# Nanobody swaps against a bacterial PIN domain protein

The target is a bacterial PIN domain-containing protein. The site is a largely helical patch, with adjoining loop and strand residues, that mixes hydrophobic, polar and charged side chains.

Target sequence: MSRVLLDTHLLLWWLKDDPRLPPSLVTELQTDQHDVLISQASLWEMAIKVNLGRLSVDLKVLEQRVPDEGFQWLPISNEHLLEVAQLEPIEGHRDPFDRLLVAQCRVEPLLLFTCDRALQAYGACVRLIT

Starting nanobody sequence: QVQLQESGGGLVQAGGSLRLSCTTSGRTLRINVMSWFRQAPGEEREFVGAIGRNGGRTYYADSVKGRFTISRDNAKNTFYLQMNSLKTEDTAVYYCAAGRRASRYYIPGGMNYWGQGTQVTVSS

Modelled complex:
């Protein structure tokens, strides 16, 4: 049983059954092979986007849907935050939420599922979803 | 690791009622939705209704809404489908199914475990 962290886009696509999700990933997440976690960093990112009018989601409903789906919330710890300071600099990549997700995956450990090609530079803890 | 057993099927006249039961056993900690599906001869399995683990939220196909009710008895590890005002088009094999992901409650491919089915026949 491997432990995986979905990035914010993949969570949103999963919850609405978005056709952008590859069928092989949908099958993979439906099996018993993964414990799926969602970071509080993703909730924080979504809250910012909702406040700015860039995302239309009822966050109170989403908060409950995560455990109802069988996913687990991953809190942000001091250890996660301290790991951000140790991450290698990546040219052109400054998104603090993405960096925190990577840091969490190095500390726990977890495998980060993401559609962001730039994150592959962080190494084996990142799985690009295409 | 999860076993599902349906019971309660049978022959009933149109307008009548039946209650189906689905008893679960095994490692159920990772089950987050229980669904009922039905299949008439030569047709695909059709969603009937579902109940989520937390809060007991229920879902129903439009064709059965208002006539069928899903409930659970956690002490008996049993889920029920109460079928009222039965019609001849309700005739089918009824399947209990369990899924890990609640958002996929209406999709047969989203279910991880299946019962063997119980026949319901509604006569005119």
């Amino acid at each position: 049983m491997s432990r995986v962290l979905l990035d914010t886009h993949l969570l949103l696509w999963w919850l609405k059954d978005d056709p952008r999700l590859p069928p092989s990933l949908v099958t993979e997440l439906q099996t018993d092979q993964h414990d799926v976690l969602i970071s509080q960093a993703s909730l924080w990112e979504m809250a910012i986007k909702v406040n700015l009018g860039r995302l239309s989601v009822d966050l109170k409903v989403l908060e409950q849907r995560v455990p109802d789906e069988g996913f687990q919330w991953l809190p942000i710890s001091n250890e996660h935050l301290l790991e951000v300071a140790q991450l290698e600099p990546i040219e052109g990549h400054r998104d603090p939420f993405d960096r925190l997700l990577v840091a969490q995956c190095r500390v726990e450990p977890l495998l980060l599922f993401t559609c962001d090609r730039a994150l592959q530079a962080y190494g084996a803890c990142v799985r690009l979803i295409t | 690791q999860v076993q599902l057993q349906e019971s309660g099927g049978g022959l009933v006249q149109a307008g009548g009622s039946l209650r189906l039961s689905c008893t679960t056993s095994g490692r159920t900690l990772r089950i987050n939705v229980m669904s009922w599906f039905r299949q008439a001869p030569g047709e695909e399995r059709e969603f009937v209704g579902a109940i989520g683990r937390n809060g007991g939220r229920t879902y129903y196909a439009d064709s059965v809404k208002g006539r069928f009710t899903i409930s659970r008895d956690n002490a008996k590890n049993t889920f029920y489908l109460q079928m009222n005002s039965l019609k001849t088009e309700d005739t089918a094999v009824y399947y209990c199914a369990a899924g890990r992901r609640a958002s996929r409650y209406y999709i047969p491919g989203g279910m991880n475990y299946w019962g063997q089915g119980t026949q319901v026949t509604v006569s005119s």

Residues are numbered sequentially along each chain, without an antibody numbering scheme. All structures and outcomes here are computed predictions, plausible but untested by experiment. Each step alters the best design so far, initially the starting nanobody, in its binding loops (CDR1, CDR2 and CDR3).

## Step 1

Q: What does R100K+A102R do in CDR3?

A: It is predicted to weaken binding greatly. Binder Arg100 had a salt bridge to target Asp32 and a hydrogen bond to the Thr31 backbone, while binder Ala102 grazed target Asp68 and Glu69. The variant cannot be placed reliably, and neither swap can be blamed alone.

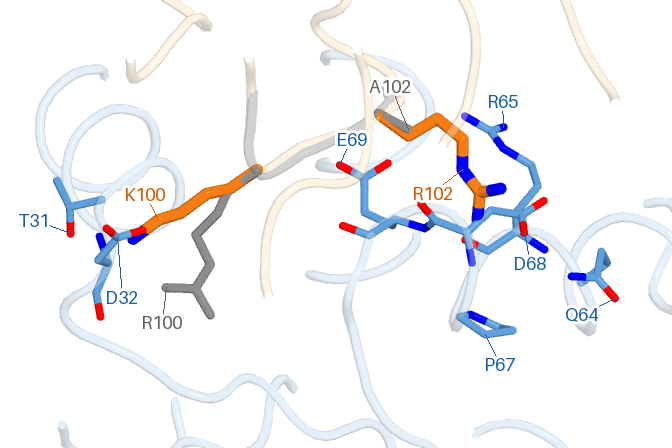
R100K+A102R laid onto the earlier pose, with old side chains gray, new ones orange and target residues, including Asp32, Asp68 and Glu69, blue. Each close-up shows one of several predicted models, with close polar atoms joined by dashes; only those that persist from model to model count as bonds in the text.

## Step 2

Q: How does S103I, also in CDR3, fare?

A: Predicted binding is about unchanged, so serine stays. Isoleucine keeps the backbone hydrogen bond to target Glu69 and trades serine's side-chain bond for packing against target Trp14, Leu15 and Glu69. Gain and loss may cancel.

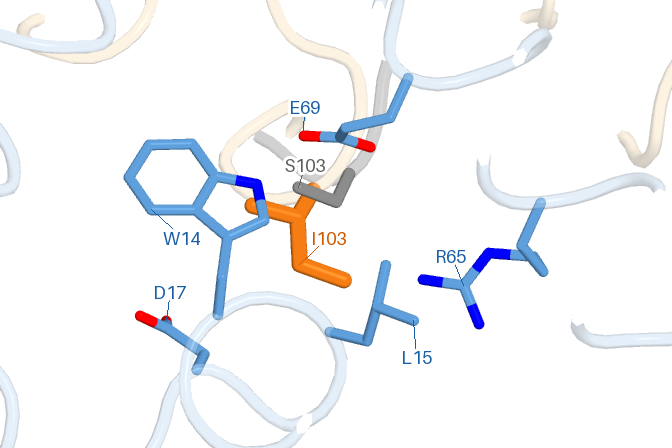
S103I beside target Trp14, Leu15 and Glu69.

## Step 3

Q: What happens with R100F?

A: The swap is predicted to weaken binding. Phenylalanine cannot reproduce arginine's polar links to target Thr31 and Asp32, which may be why no dependable pose emerges.

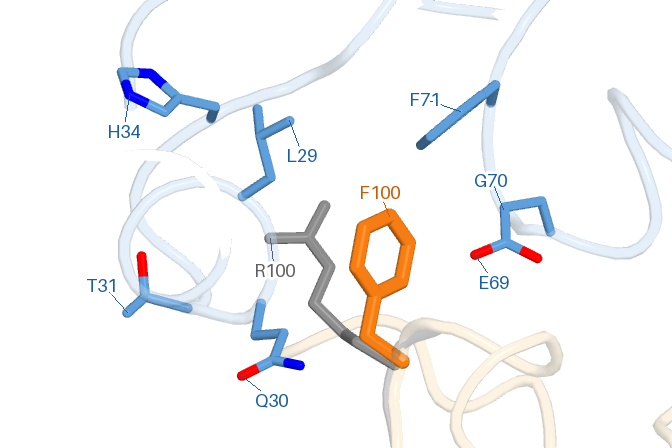
R100F laid onto the earlier pose, near target Leu29, Gln30 and Thr31.

## Step 4

Q: And R100F+R104L, both in CDR3?

A: Together they are predicted to strengthen binding, giving a new best design so far. The nanobody shifts: its Phe100 lies against target Gln30, and its Leu104 rests on target Asp17, formerly arginine's salt-bridge partner. Binder Arg101 takes over the hydrogen bond to the target's Trp14 backbone, while binder Asn32 and Arg57 gain links to target Glu69 and Asp68, respectively. Since R100F alone did worse, R104L matters here, perhaps by releasing the old pose.

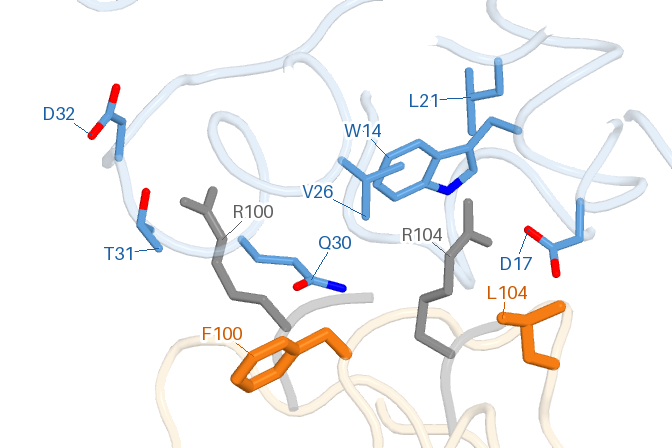
R100F+R104L with target Trp14, Asp17, Gln30 and Asp32.

## Step 5

Q: What does R30M do in CDR1?

A: It is predicted to weaken binding sharply, leaving the pose uncertain. Binder Arg30 donated hydrogen bonds to the target backbone at Leu29 and Asp32. Methionine's side chain has no donor, so an anchor is probably lost.

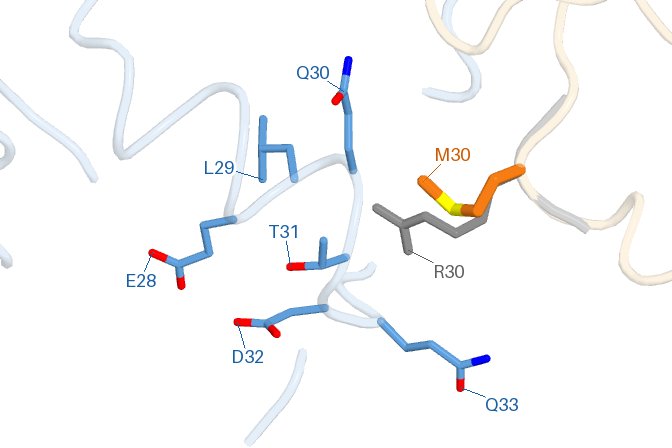
R30M laid onto the earlier pose, near target Leu29, Gln30 and Asp32.

## Step 6

Q: How does CDR3 take A102V+S103F?

A: This pair is predicted to weaken binding greatly. Binder Ala102 and Ser103 sat against target Asp68 and Leu15, respectively, and both hydrogen-bonded to target Glu69. Bulkier side chains may crowd this close approach, but the variant has no reliable pose to confirm that.

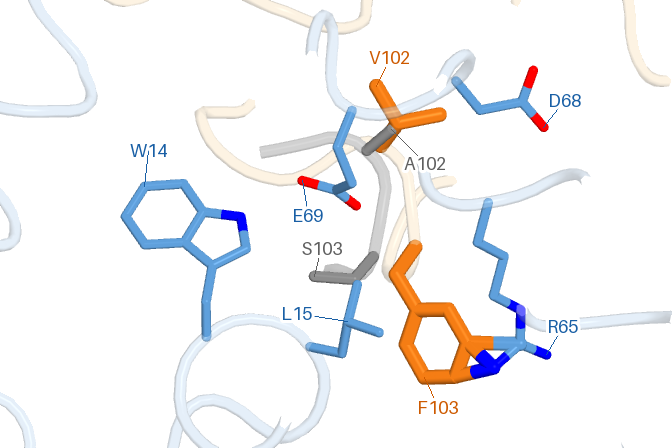
A102V+S103F near target Leu15, Asp68 and Glu69.

## Step 7

Q: What comes of changing the ring with F100H?

A: Histidine is predicted to weaken binding. It touches target Gln30 as phenylalanine does, and binder Arg30 and Arg101 even gain contacts, so the contacts do not explain the result. The position may prefer a less polar ring.

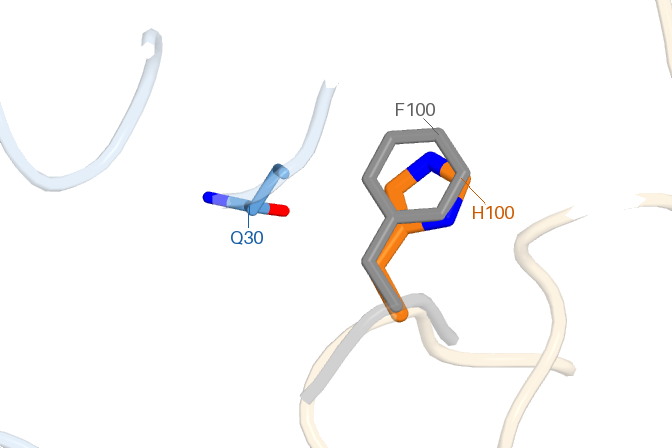
F100H beside target Gln30.

## Step 8

Q: What is the effect of N54F in CDR2?

A: It is predicted to strengthen binding and is carried forward. Binder Asn54 had no lasting contact, whereas phenylalanine lies against target Asp68 and Gly70. Glycine leaves its backbone accessible, plausibly offering the ring a surface to cover.

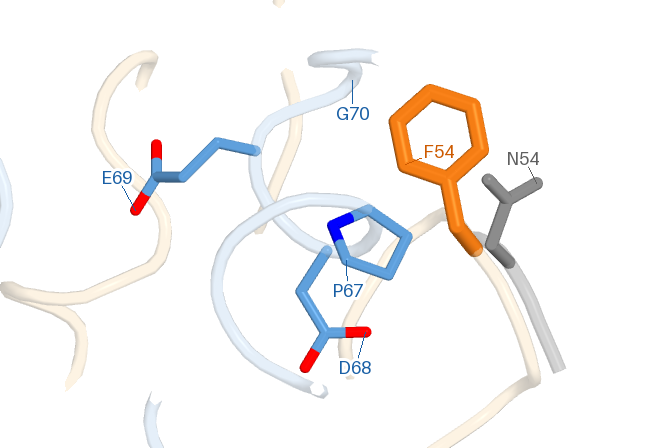
N54F with target Pro67, Asp68, Glu69 and Gly70.

## Step 9

Q: What about R57I, further along CDR2?

A: Binding is predicted to weaken. Binder Arg57 made a hydrogen bond to target Gln64 and a salt bridge to Asp68. Isoleucine touches both but supplies neither bond, suggesting that packing cannot replace polar pairing here. Binder Phe54 also loses touch with target Asp68.

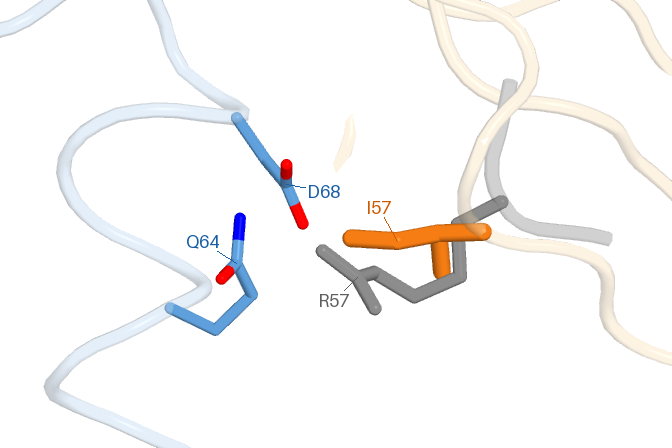
R57I beside target Gln64 and Asp68.

## Step 10

Q: What does G52Y+L104R do across CDR2 and CDR3?

A: The combination is predicted to weaken binding severely. Binder Gly52 had no consistent partner, and Leu104 leaned on target Asp17. Both swaps add bulk and one adds charge, but the variant's placement is too uncertain to separate their effects.

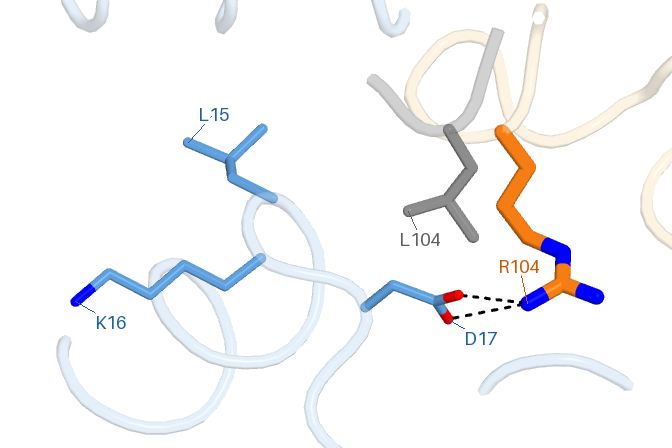
L104R near target Leu15, Lys16 and Asp17.

## Step 11

Q: How does S103A+L104Y fare?

A: It is predicted to weaken binding greatly, with no trustworthy pose. Alanine removes the hydroxyl of binder Ser103, a residue that hydrogen-bonded to target Glu69 and the Trp14 and Leu15 backbone. Tyrosine puts a large ring where leucine met target Asp17. Either could be responsible.

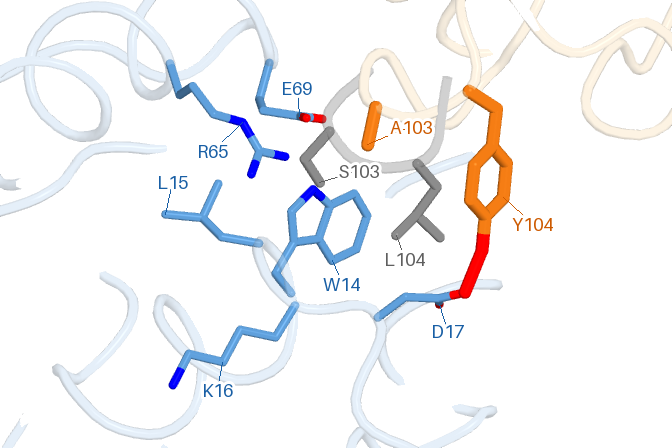
S103A+L104Y near target Trp14, Leu15, Asp17 and Glu69.

## Step 12

Q: What follows from L29Q+Y105Q, in CDR1 and CDR3?

A: These swaps are predicted to weaken binding sharply. Binder Leu29 and Tyr105 only brushed target Gln30 and Arg65, and neither glutamine holds a contact. Yet the pose shifts, and binder Arg30 leaves the target's Leu29 backbone for Met1 and Asp35, its starting partners. One or both replaced residues may support loop shape.

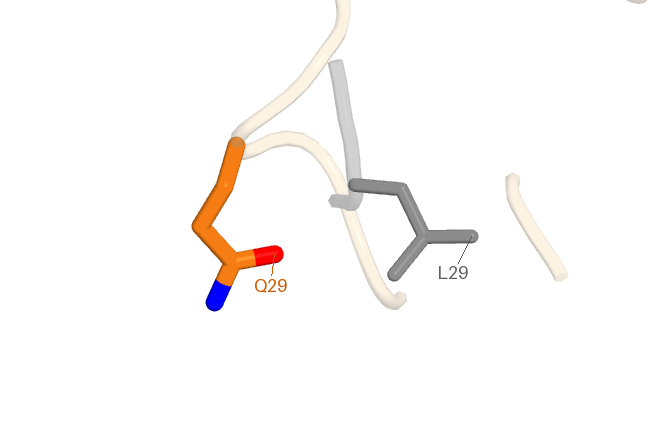
L29Q with the old binder laid onto the new pose and no target residue close enough to draw.

## Step 13

Q: What does L104R do by itself?

A: Alone, it is predicted to weaken binding greatly, so it could account for step 10. Leucine's contact with target Asp17 gives way to an unsettled pose, although arginine paired with that aspartate in the starting design. With binder Arg101 now at the target's Trp14 backbone, another arginine nearby may compete for room or repel it.

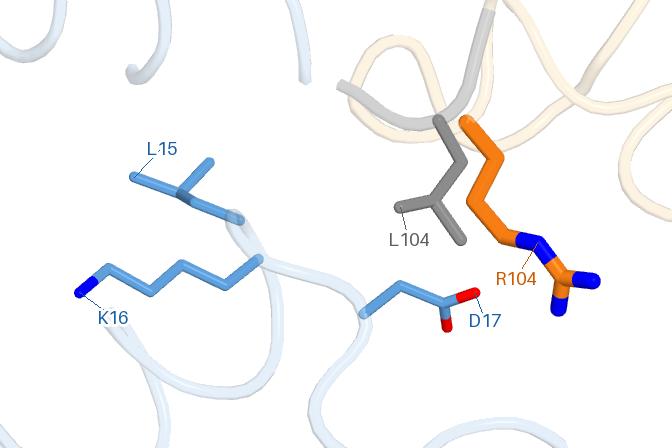
L104R beside target Leu15, Lys16 and Asp17.

## Step 14

Q: And G52Y by itself?

A: This swap is predicted to weaken binding, though less than L104R. Tyrosine reaches target Asp68, but binder Phe54 loses that contact and binder Tyr59 loses its hydrogen bond to target Arg65. Glycine probably leaves its neighbours the room they need.

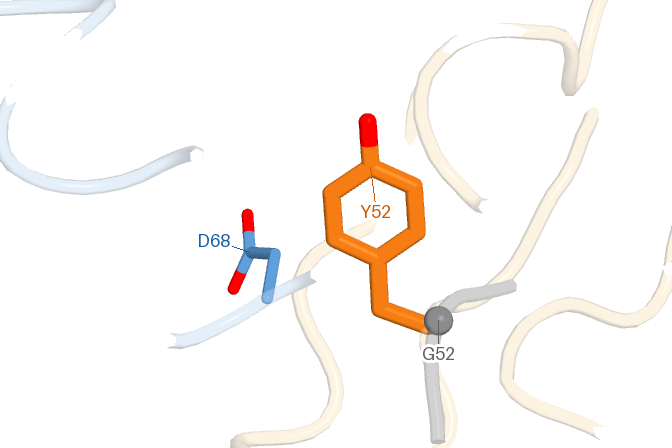
G52Y beside target Asp68.

## Step 15

Q: What happens to CDR3 with F100L+Y105N?

A: Binding is predicted to weaken greatly, and no clear pose remains. Binder Phe100 by now nestles against target Trp14, Leu29 and Gln30, a surface leucine may fill less well. However, binder Tyr105, which skims target Arg65, was also replaced in step 12, so its loss may matter too.

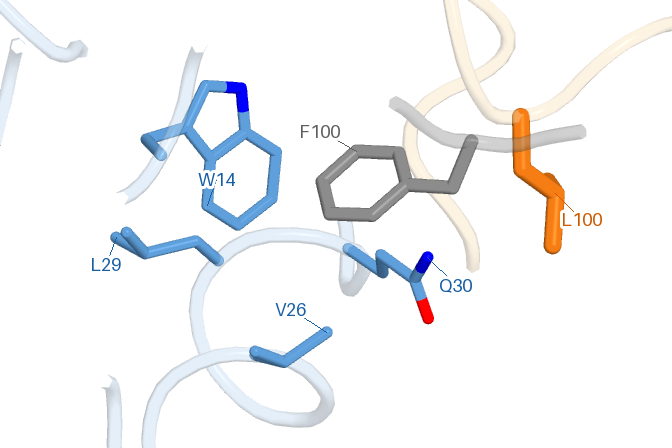
F100L near target Trp14, Val26, Leu29 and Gln30.

## Step 16

Q: What does S103I do in the best design so far?

A: Here it is predicted to strengthen binding, and it is kept. Isoleucine gives up serine's side-chain hydrogen bonds but retains the backbone bond to target Glu69 and packs against target Leu15 and Arg65. The same swap was neutral in step 2, so its value probably depends on the changed pose and neighbours.

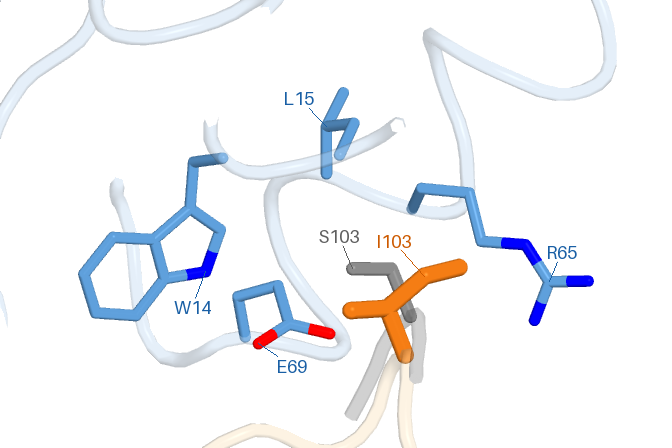
S103I with target Trp14, Leu15, Arg65 and Glu69.

## Step 17

Q: How does L29H fare in CDR1?

A: It is predicted to weaken binding severely. Binder Leu29 only grazed target Gln33. Histidine gains a hydrogen bond to target Asp32, but binder Arg30 loses its bond to the target's His34 backbone. As step 12 also suggests, leucine may help position the neighbouring arginine.

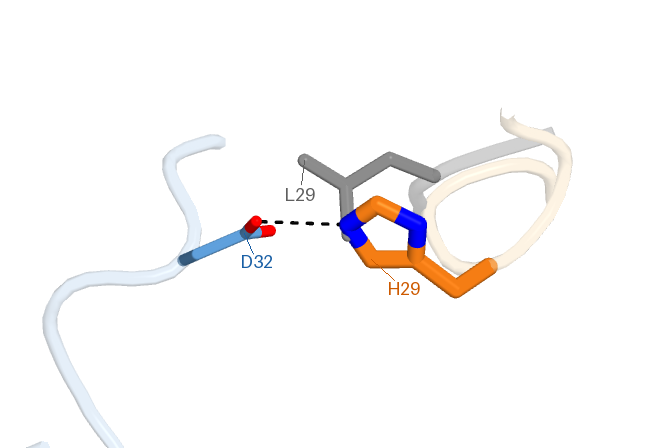
L29H beside target Asp32, with the old binder laid onto the new pose.

## Step 18

Q: What does F54N, the reverse of step 8, do?

A: Predicted binding stays about level, and phenylalanine is retained. Asparagine gives up the contact with target Gly70, while binder Asn32 gains packing on target Glu69 and binder Ile103 loses it on target Leu15. The ring had already left target Asp68 in step 16, which may explain its smaller role.

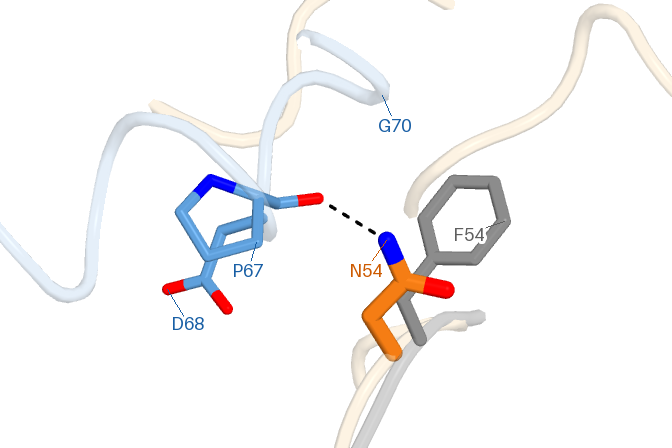
F54N near target Pro67, Asp68 and Gly70.

## The resulting design

The overall best design carries N54F+R100F+S103I+R104L and is predicted to bind far more strongly than the start, with a confidently modelled interface.

Final sequence: QVQLQESGGGLVQAGGSLRLSCTTSGRTLRINVMSWFRQAPGEEREFVGAIGRFGGRTYYADSVKGRFTISRDNAKNTFYLQMNSLKTEDTAVYYCAAGFRAILYYIPGGMNYWGQGTQVTVSS

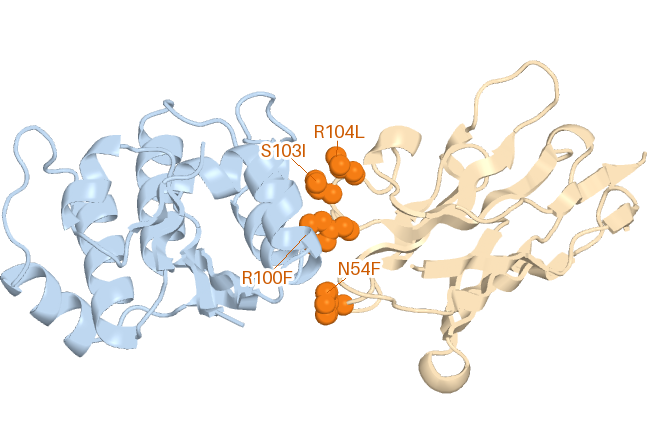
The final complex, with the target pale blue, the binder pale orange and side chains that differ from the start as orange spheres.

## What this target wants from a binder

The predictions favor a CDR3 with hydrophobic side chains around one arginine. Binder Phe100 covers target Trp14, Leu29 and Gln30, binder Ile103 meets target Leu15 and Arg65, and binder Leu104 rests on target Asp17. Between them, Arg101 bonds to the target's Trp14 backbone and forms a salt bridge with Asp17. The backbone of binder Ala102 and Ile103 holds target Glu69.

Around this core, they favor polar anchors: binder Arg30 on the target's Leu29 and His34 backbone, and binder Arg57 on target Gln64 and Asp68. Binder Asn32 and Tyr59 add hydrogen bonds but were never varied. A ring at binder position 54 helps in one setting and is dispensable in another.

The predictions disfavor nonpolar replacements for binder Arg30 or Arg57, polar ones for binder Leu29 or Phe100, bulk at position 52 and, in this pose, arginine at 104. Larger residues at 102 and replacements for Tyr105 were tried only in pairs, so the case against them is less certain.